Target: ABM domain-containing protein

Target sequence: MTVTSLLDLHFAADHLEDGPRALRDILADTRAFDGCLGVQVVADVTDPAHVIAVERWESLQHDDAYRAWRAGPGASGLGAYLAEPAVLTRFTDVVSL

Starting binder sequence: MIEKYTRGNIDVTVTRFDDGSVKIVAKDRKTGRERTIPYANYNKEPLEIEVKPHDKDSLKVIVTFKDLEFILTLDKIKVKRLN

Modelled complex:
Amino acid sequence: MTVTSLLDLHFAADHLEDGPRALRDILADTRAFDGCLGVQVVADVTDPAHVIAVERWESLQHDDAYRAWRAGPGASGLGAYLAEPAVLTRFTDVVSL
Amino acid sequence: MIEKYTRGNIDVTVTRFDDGSVKIVAKDRKTGRERTIPYANYNKEPLEIEVKPHDKDSLKVIVTFKDLEFILTLDKIKVKRLN
Repeated sequence: MTVTSLLDLHFAADHLEDGPRALRDILADTRAFDGCLGVQVVADVTDPAHVIAVERWESLQHDDAYRAWRAGPGASGLGAYLAEPAVLTRFTDVVSL
Repeated sequence: MIEKYTRGNIDVTVTRFDDGSVKIVAKDRKTGRERTIPYANYNKEPLEIEVKPHDKDSLKVIVTFKDLEFILTLDKIKVKRLN
């Protein structure tokens, strides 16, 4: 059962250039993490500081393991580039739609 | 303190800092490909690191943190729960 994780990010005004570069480096490791099926980054059409990383995972267990990595030895420091805390929301496929 | 490991074309450098922070750099000398894992020890959690053979001519880094084991190569980060 695949999981879609949406990581909602608002870059701080003084990090509009280095924030996305930091995110790129962070997501390279995300894509290398076991069970990651891919990551697409999308931007708010009205606010270039607002982006969402759309992550696809093989299972909830794989996503949980990745979050444990980022909560421990793989902590990325992404929060230093953000105007507000990142928001993570997780979804699974709806079979009937 | 700096520890260096080499197997085949793979170099692994583990740097331990006085505040408990660690930096792990793995490099493939043939391709120039490199992976760096910085760990800042903000909460004083112990981090155990072992560097071991991987396949016949490369290395892997095993990072143990709490009840989790992370297995790092240049291509993948795998995780295993120890209990």

All structures and binding effects described here were computed, not measured.

## Round 1: L72M

The L72M variant was predicted to bind worse than the starting design, which remained the reference (the best design so far). On binder strand 7, L72 had rested against W69 in a target helix, whereas methionine only grazed it. Branched leucine probably fitted the indole ring better than a flexible, unbranched chain.

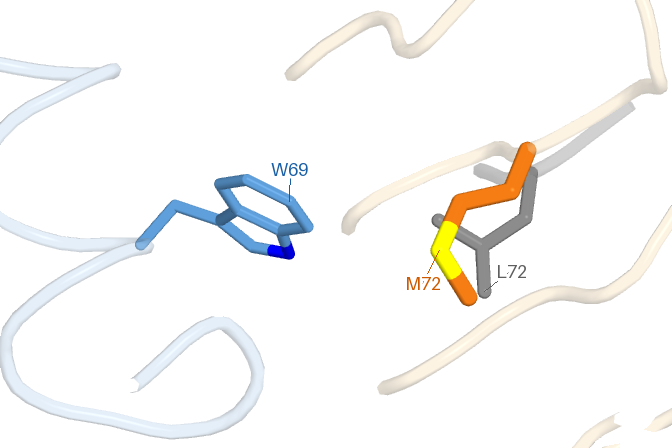
L72M beside target W69, with the old side chain gray, the new one orange and the target blue. These views use one predicted model apiece and draw its polar contacts as dashes; only those that persist from model to model count as bonds in the text.

## Round 2: F65L

The predicted effect of F65L on affinity was detrimental. F65, on binder strand 6, had covered target loop residues G72 and P73, but the leucine variant could not be placed reliably. Glycine and proline offer a good surface for an aromatic face, which leucine lacks. F65 stayed.

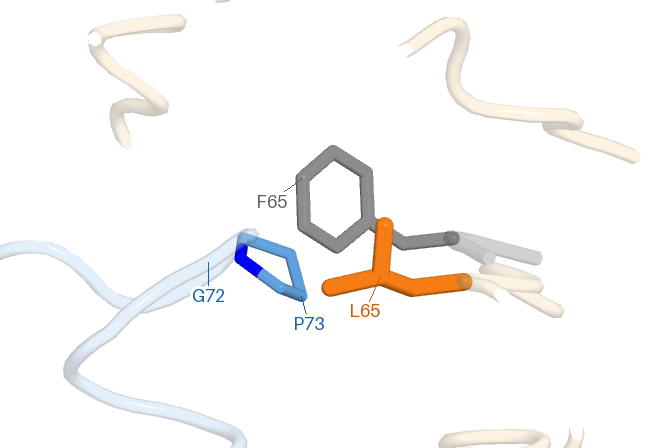
F65L with target G72 and P73.

## Round 3: L47I

Predicted binding after L47I was about unchanged. Both leucine and isoleucine reached target P73 from this binder loop, suggesting that the contact tolerated a shift in side-chain branching. The reference kept L47.

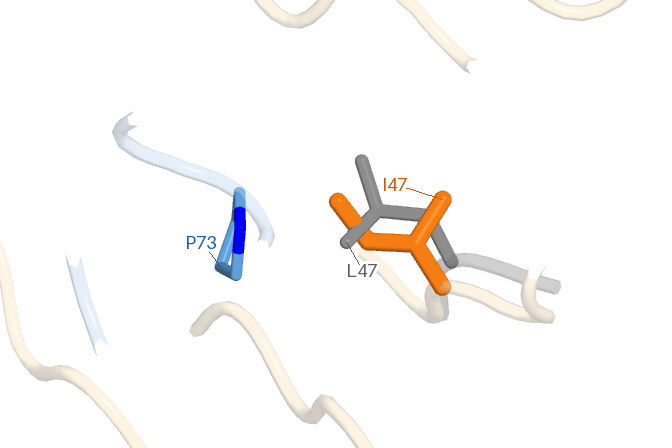
L47I next to target P73.

## Round 4: L72W

Variant L72W had far lower predicted affinity than the reference and was dropped. Leucine had sat against target W69; with tryptophan, the binding geometry was uncertain. The large ring may not have fitted, and together with round 1 this suggested a preference for leucine's compact shape.

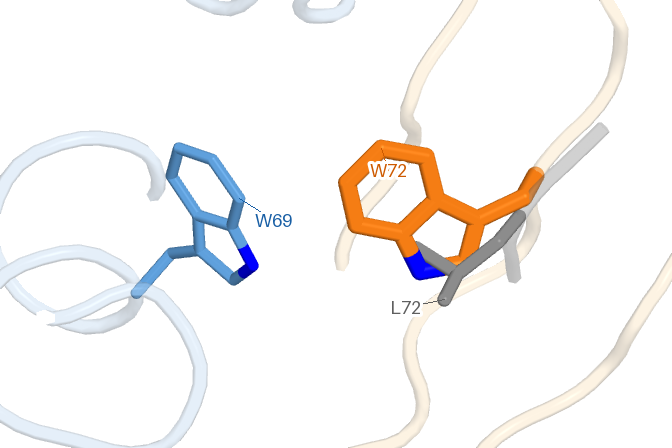
L72W next to target W69.

## Round 5: F65W

With F65W, the binder was predicted to hold the target more firmly. Tryptophan kept phenylalanine's contacts with target G72 and P73 and extended to A71 at the end of the helix. A broader aromatic face plausibly covered more of this surface, consistent with the poorer result for leucine. The variant became the reference.

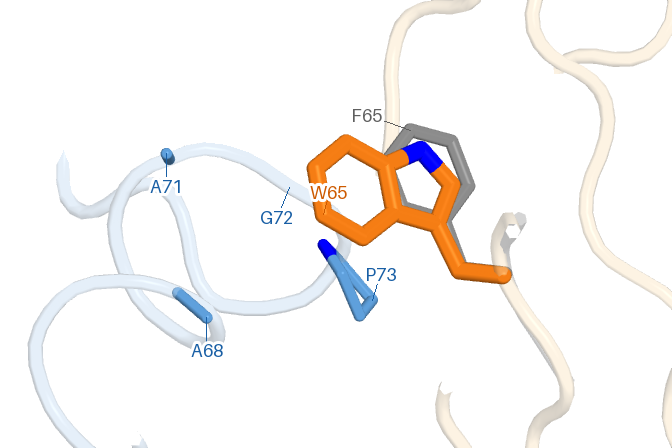
F65W with target A68, A71, G72 and P73.

## Round 6: L47W

The L47W change appeared to hurt modelled binding and was set aside. Tryptophan met target P73 as leucine had, but binder Y39 lost its contacts with target G72 and P73. The two large rings may have competed for room around the same loop.

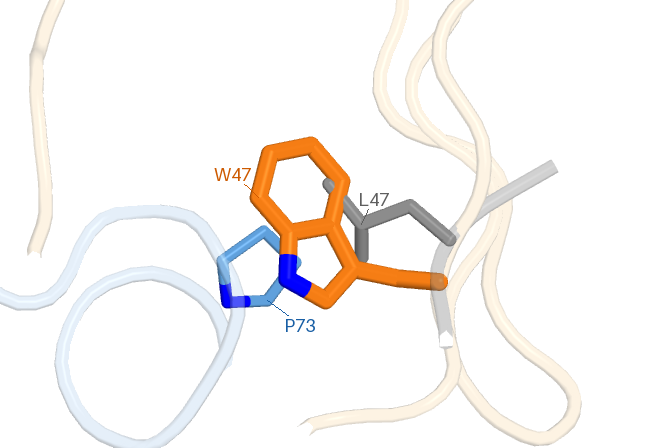
L47W beside target P73.

## Round 7: Y39M

The Y39M variant was computed to bind worse. On binder strand 4, tyrosine had lain against target G72 and P73, while methionine met W69 and P73. Binder A40 also gained a backbone hydrogen bond to the backbone of target P73. In this setting, the new contacts apparently did not make up for losing the ring, and Y39 stayed.

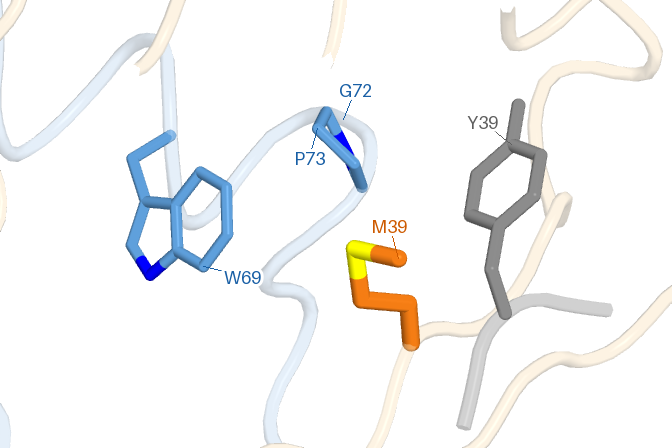
Y39M with target W69, G72 and P73.

## Round 8: F70L

The expected effect of F70L on affinity was strongly detrimental. In the reference, F70 on binder strand 7 spanned target F33, W69 and P73; the leucine variant had no dependable placement. A smaller aliphatic side chain probably could not bridge those rings. F70 was retained.

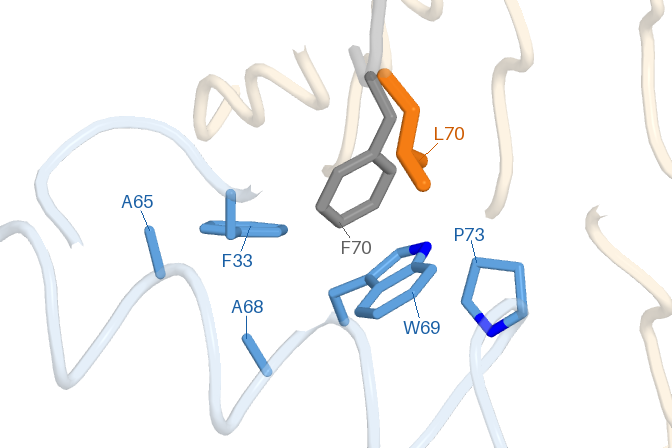
F70L among target F33, A65, A68, W69 and P73.

## Round 9: W65Q + K76L + I77V

Predicted binding after W65Q + K76L + I77V was greatly reduced, and none of the changes was kept. Binder W65 had covered target A71, G72 and P73. On binder strand 8, K76 had touched target D34, while I77 had contacted target F33 and W69 and hydrogen-bonded, backbone to backbone, with A32 and D34.

The new residues could not be positioned with confidence. Replacing the aromatic W65 with polar glutamine was a plausible cause, but the round did not separate the three changes.

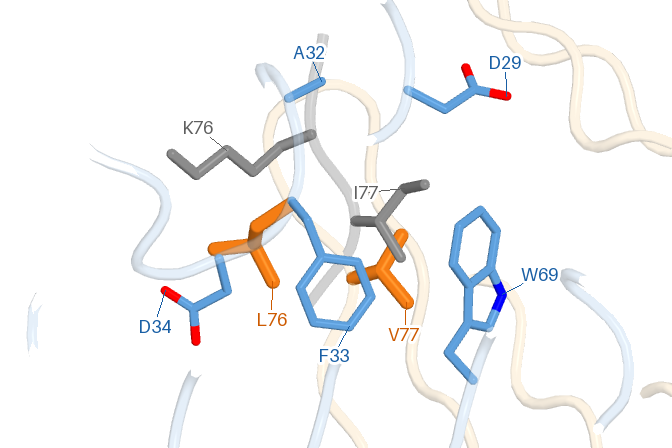
K76L + I77V with target D29, A32, F33, D34 and W69.

## Round 10: F70I

Variant F70I had lower computed affinity than the reference and was discarded. Isoleucine kept the contact with target W69 but no longer reached F33 or P73. Elsewhere, binder I37, Y39 and V63 lost touch with target W69, G72 and P73, respectively, while binder Y39, L68 and I77 picked up target G74, A68 and D29. As in round 8, an aliphatic residue seemed unable to replace the bridging ring.

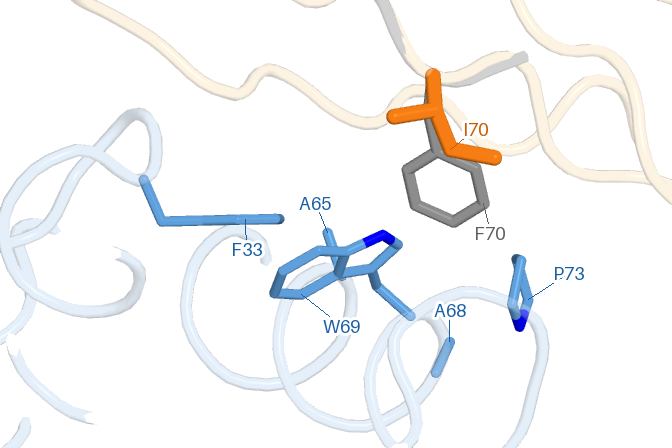
F70I among target F33, A65, A68, W69 and P73.

## Round 11: R35L

With R35L, the binder was expected to hold the target less firmly. R35 on binder strand 4 had formed a salt bridge with D29 in a target helix, which leucine scarcely reached. Leaving the carboxylate without its positive partner was the likely cost, and R35 stayed.

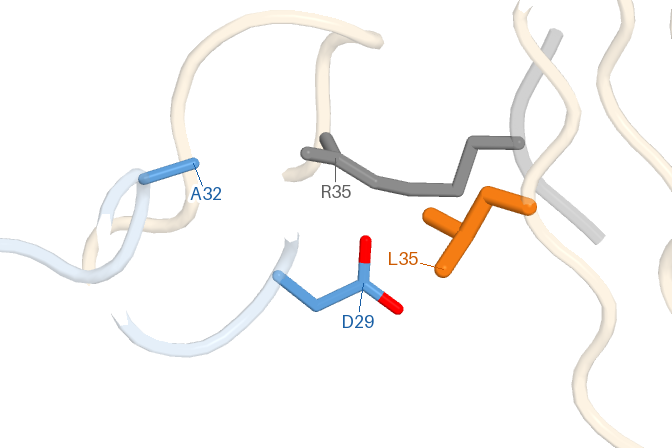
R35L with target D29 and A32.

## Round 12: L68Y

The L68Y change helped predicted binding and joined F65W in the reference. On binder strand 7, leucine had only brushed target A68, whereas tyrosine lay against both A65 and A68. These alanines sit about a helical turn apart, and their small side chains probably left a shelf for the ring. Binder W65 also reached target A68, and binder V79 gained a backbone hydrogen bond to target D34, although binder K76 lost its contact there.

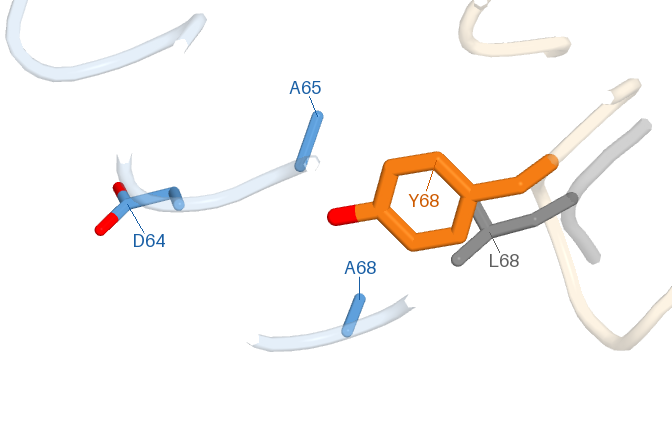
L68Y with target D64, A65 and A68.

## Round 13: R35F

The R35F variant was predicted to bind worse and was not kept. Phenylalanine did contact target D29, but could not reproduce arginine's salt bridge. Taken with R35L, this suggested that complementary charge mattered more here than nonpolar contact.

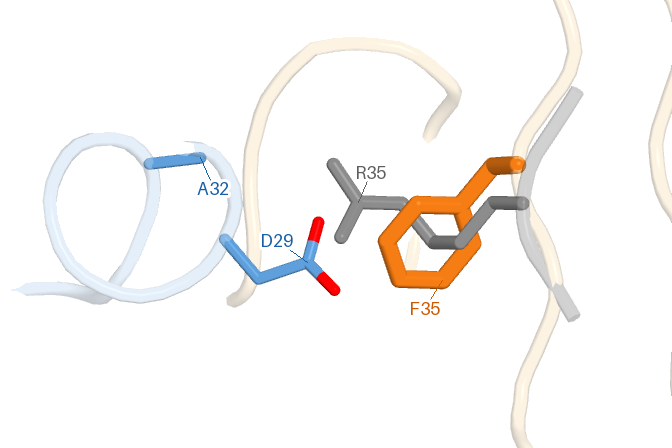
R35F with target D29 and A32.

## Round 14: Y68I

The computed effect of Y68I on affinity was strongly detrimental, so Y68 stayed. Isoleucine lost target A65 and made only glancing contact with A68. Binder W65 and F70 lost target A68 and F33, respectively, and the hydrogen bond from binder V79 to target D34 disappeared. New contacts from binder K76 to target D34 and binder I77 to target D29 apparently did not compensate. Like leucine, isoleucine seemed too short to cover the alanine shelf.

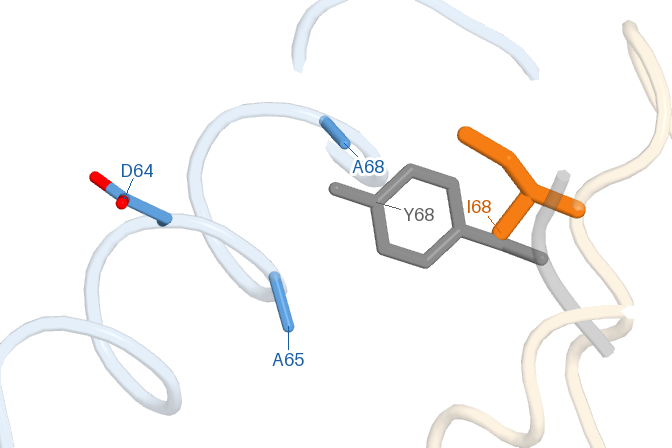
Y68I with target D64, A65 and A68.

## Round 15: A40E + L47W + V79Y

Modelled binding after A40E + L47W + V79Y was about unchanged, and the reference stood. Binder loop position 40 made no lasting target contact as either residue, and W47 met target P73 as leucine had. On binder strand 8, Y79 kept valine's contacts with target F33, D34 and A65 and added H62, but lacked the backbone hydrogen bond to D34. Gains and losses may have cancelled, though their separate sizes were unknown.

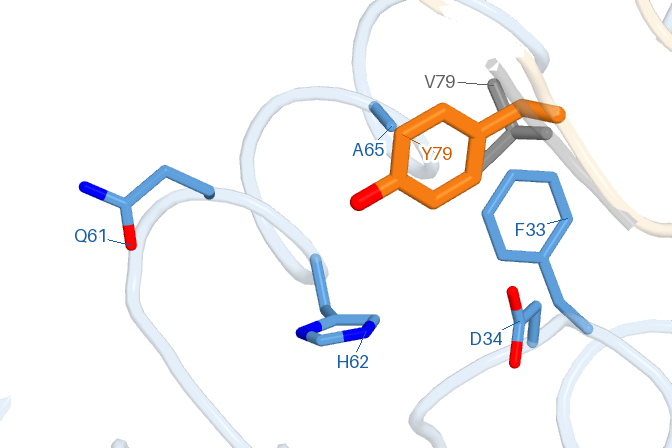
V79Y with target F33, D34, Q61, H62 and A65.

## Round 16: Y39M + L47W + V79Y

Variant Y39M + L47W + V79Y had higher predicted affinity than the reference and replaced it. Binder M39 kept target P73 but gave up G72, while binder W47 now covered both. Binder Y79 again added target H62 and lacked the hydrogen bond to D34. Binder F70 gained target A68, and binder I77 gained target D29.

Y39M and L47W had each fared worse alone on an earlier reference. Together, the slimmer methionine may have made room for tryptophan, easing the crowding suspected in round 6. Because V79Y came with them, the gain could not be assigned to that pair or to any single change.

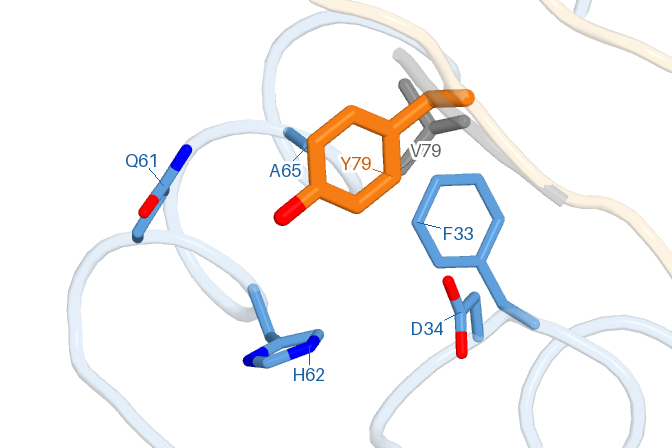
V79Y among target F33, D34, Q61, H62 and A65.

## Round 17: W65I

With W65I, the binder was predicted to hold the target far less firmly. Tryptophan had spanned target A68, A71, G72 and P73, but isoleucine reached only P73, and binder W47 also lost target G72. This again pointed to the value of a broad aromatic face, and W65 was kept.

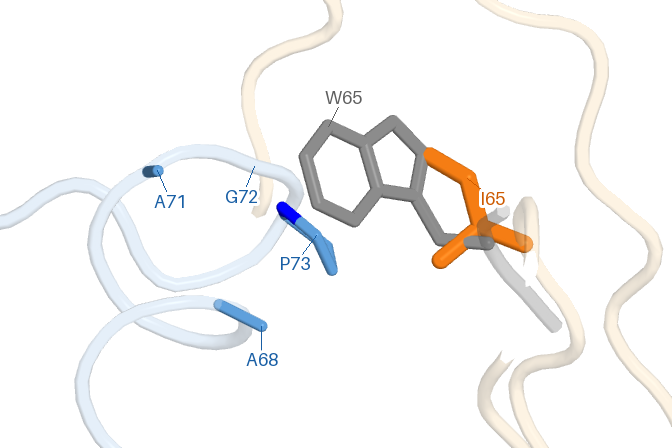
W65I with target A68, A71, G72 and P73.

## Round 18: D75L

The D75L change hurt computed binding badly and was dropped. D75, in a binder loop, had only skimmed target A32, and the variant gave no reliable bound arrangement. The contacts did not explain so large a loss. Aspartate may have supported the turn leading into strand 8.

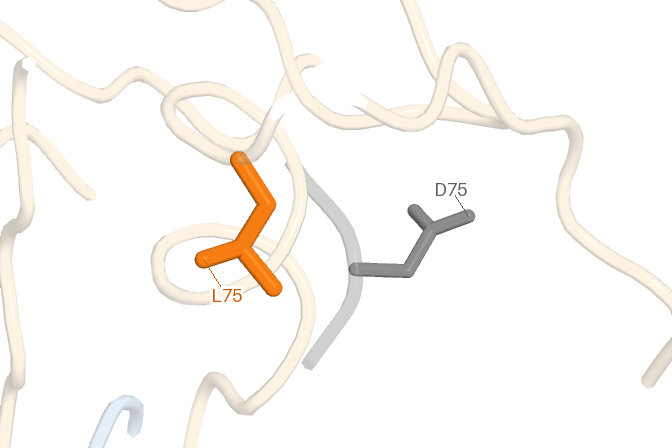
D75L laid onto the earlier design's pose, with no target residue near enough to draw.

## Round 19: I77S

The I77S variant was predicted to bind about as well as the reference, which kept I77. Serine preserved the backbone hydrogen bonds with target A32 and D34 and the contact with F33, but lost D29 and W69. Binder V63 gained a contact with target W69. Backbone pairing therefore seemed more important here than side-chain bulk.

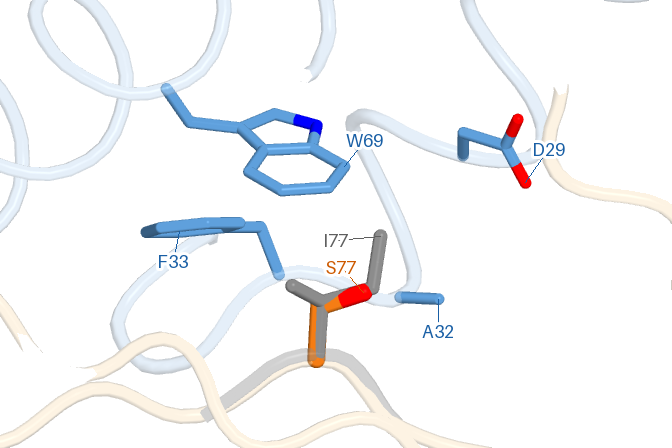
I77S with target D29, A32, F33 and W69.

## Final design

The best design came from round 16 and carried Y39M + L47W + F65W + L68Y + V79Y. It was predicted to bind far better than the start, with a confidently modelled interface.

Final binder sequence: MIEKYTRGNIDVTVTRFDDGSVKIVAKDRKTGRERTIPMANYNKEPWEIEVKPHDKDSLKVIVTWKDYEFILTLDKIKYKRLN

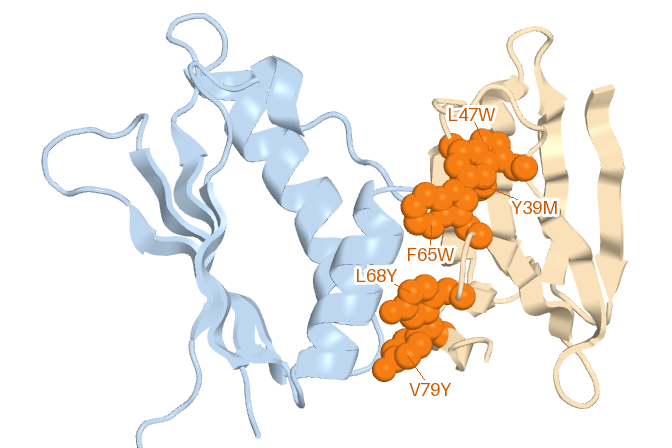
The final complex, with the target pale blue, the binder pale orange and side chains that differ from the start as orange spheres.

## What this target wants from a binder

The predictions favored aromatic faces along the target helix and the loop after it: binder W65 over target A68, A71, G72 and P73, binder Y68 over target A65 and A68, and binder F70 bridging target F33, W69 and P73. They also favored a compact leucine at binder position 72 against target W69, and a positive arginine at binder position 35 opposite target D29.

Binder position 77 supplied backbone pairing with target A32 and D34 and accepted either isoleucine or serine. Binder M39, W47 and Y79 were favored as a set, with the first two sharing target P73 and the tyrosine reaching target H62.

On the binder, the predictions argued against aliphatic residues at 65, 68 or 70, nonpolar replacements for R35, methionine or tryptophan at 72, and introducing Y39M or L47W alone. They also disfavored leucine in place of D75, even though that residue hardly met the target.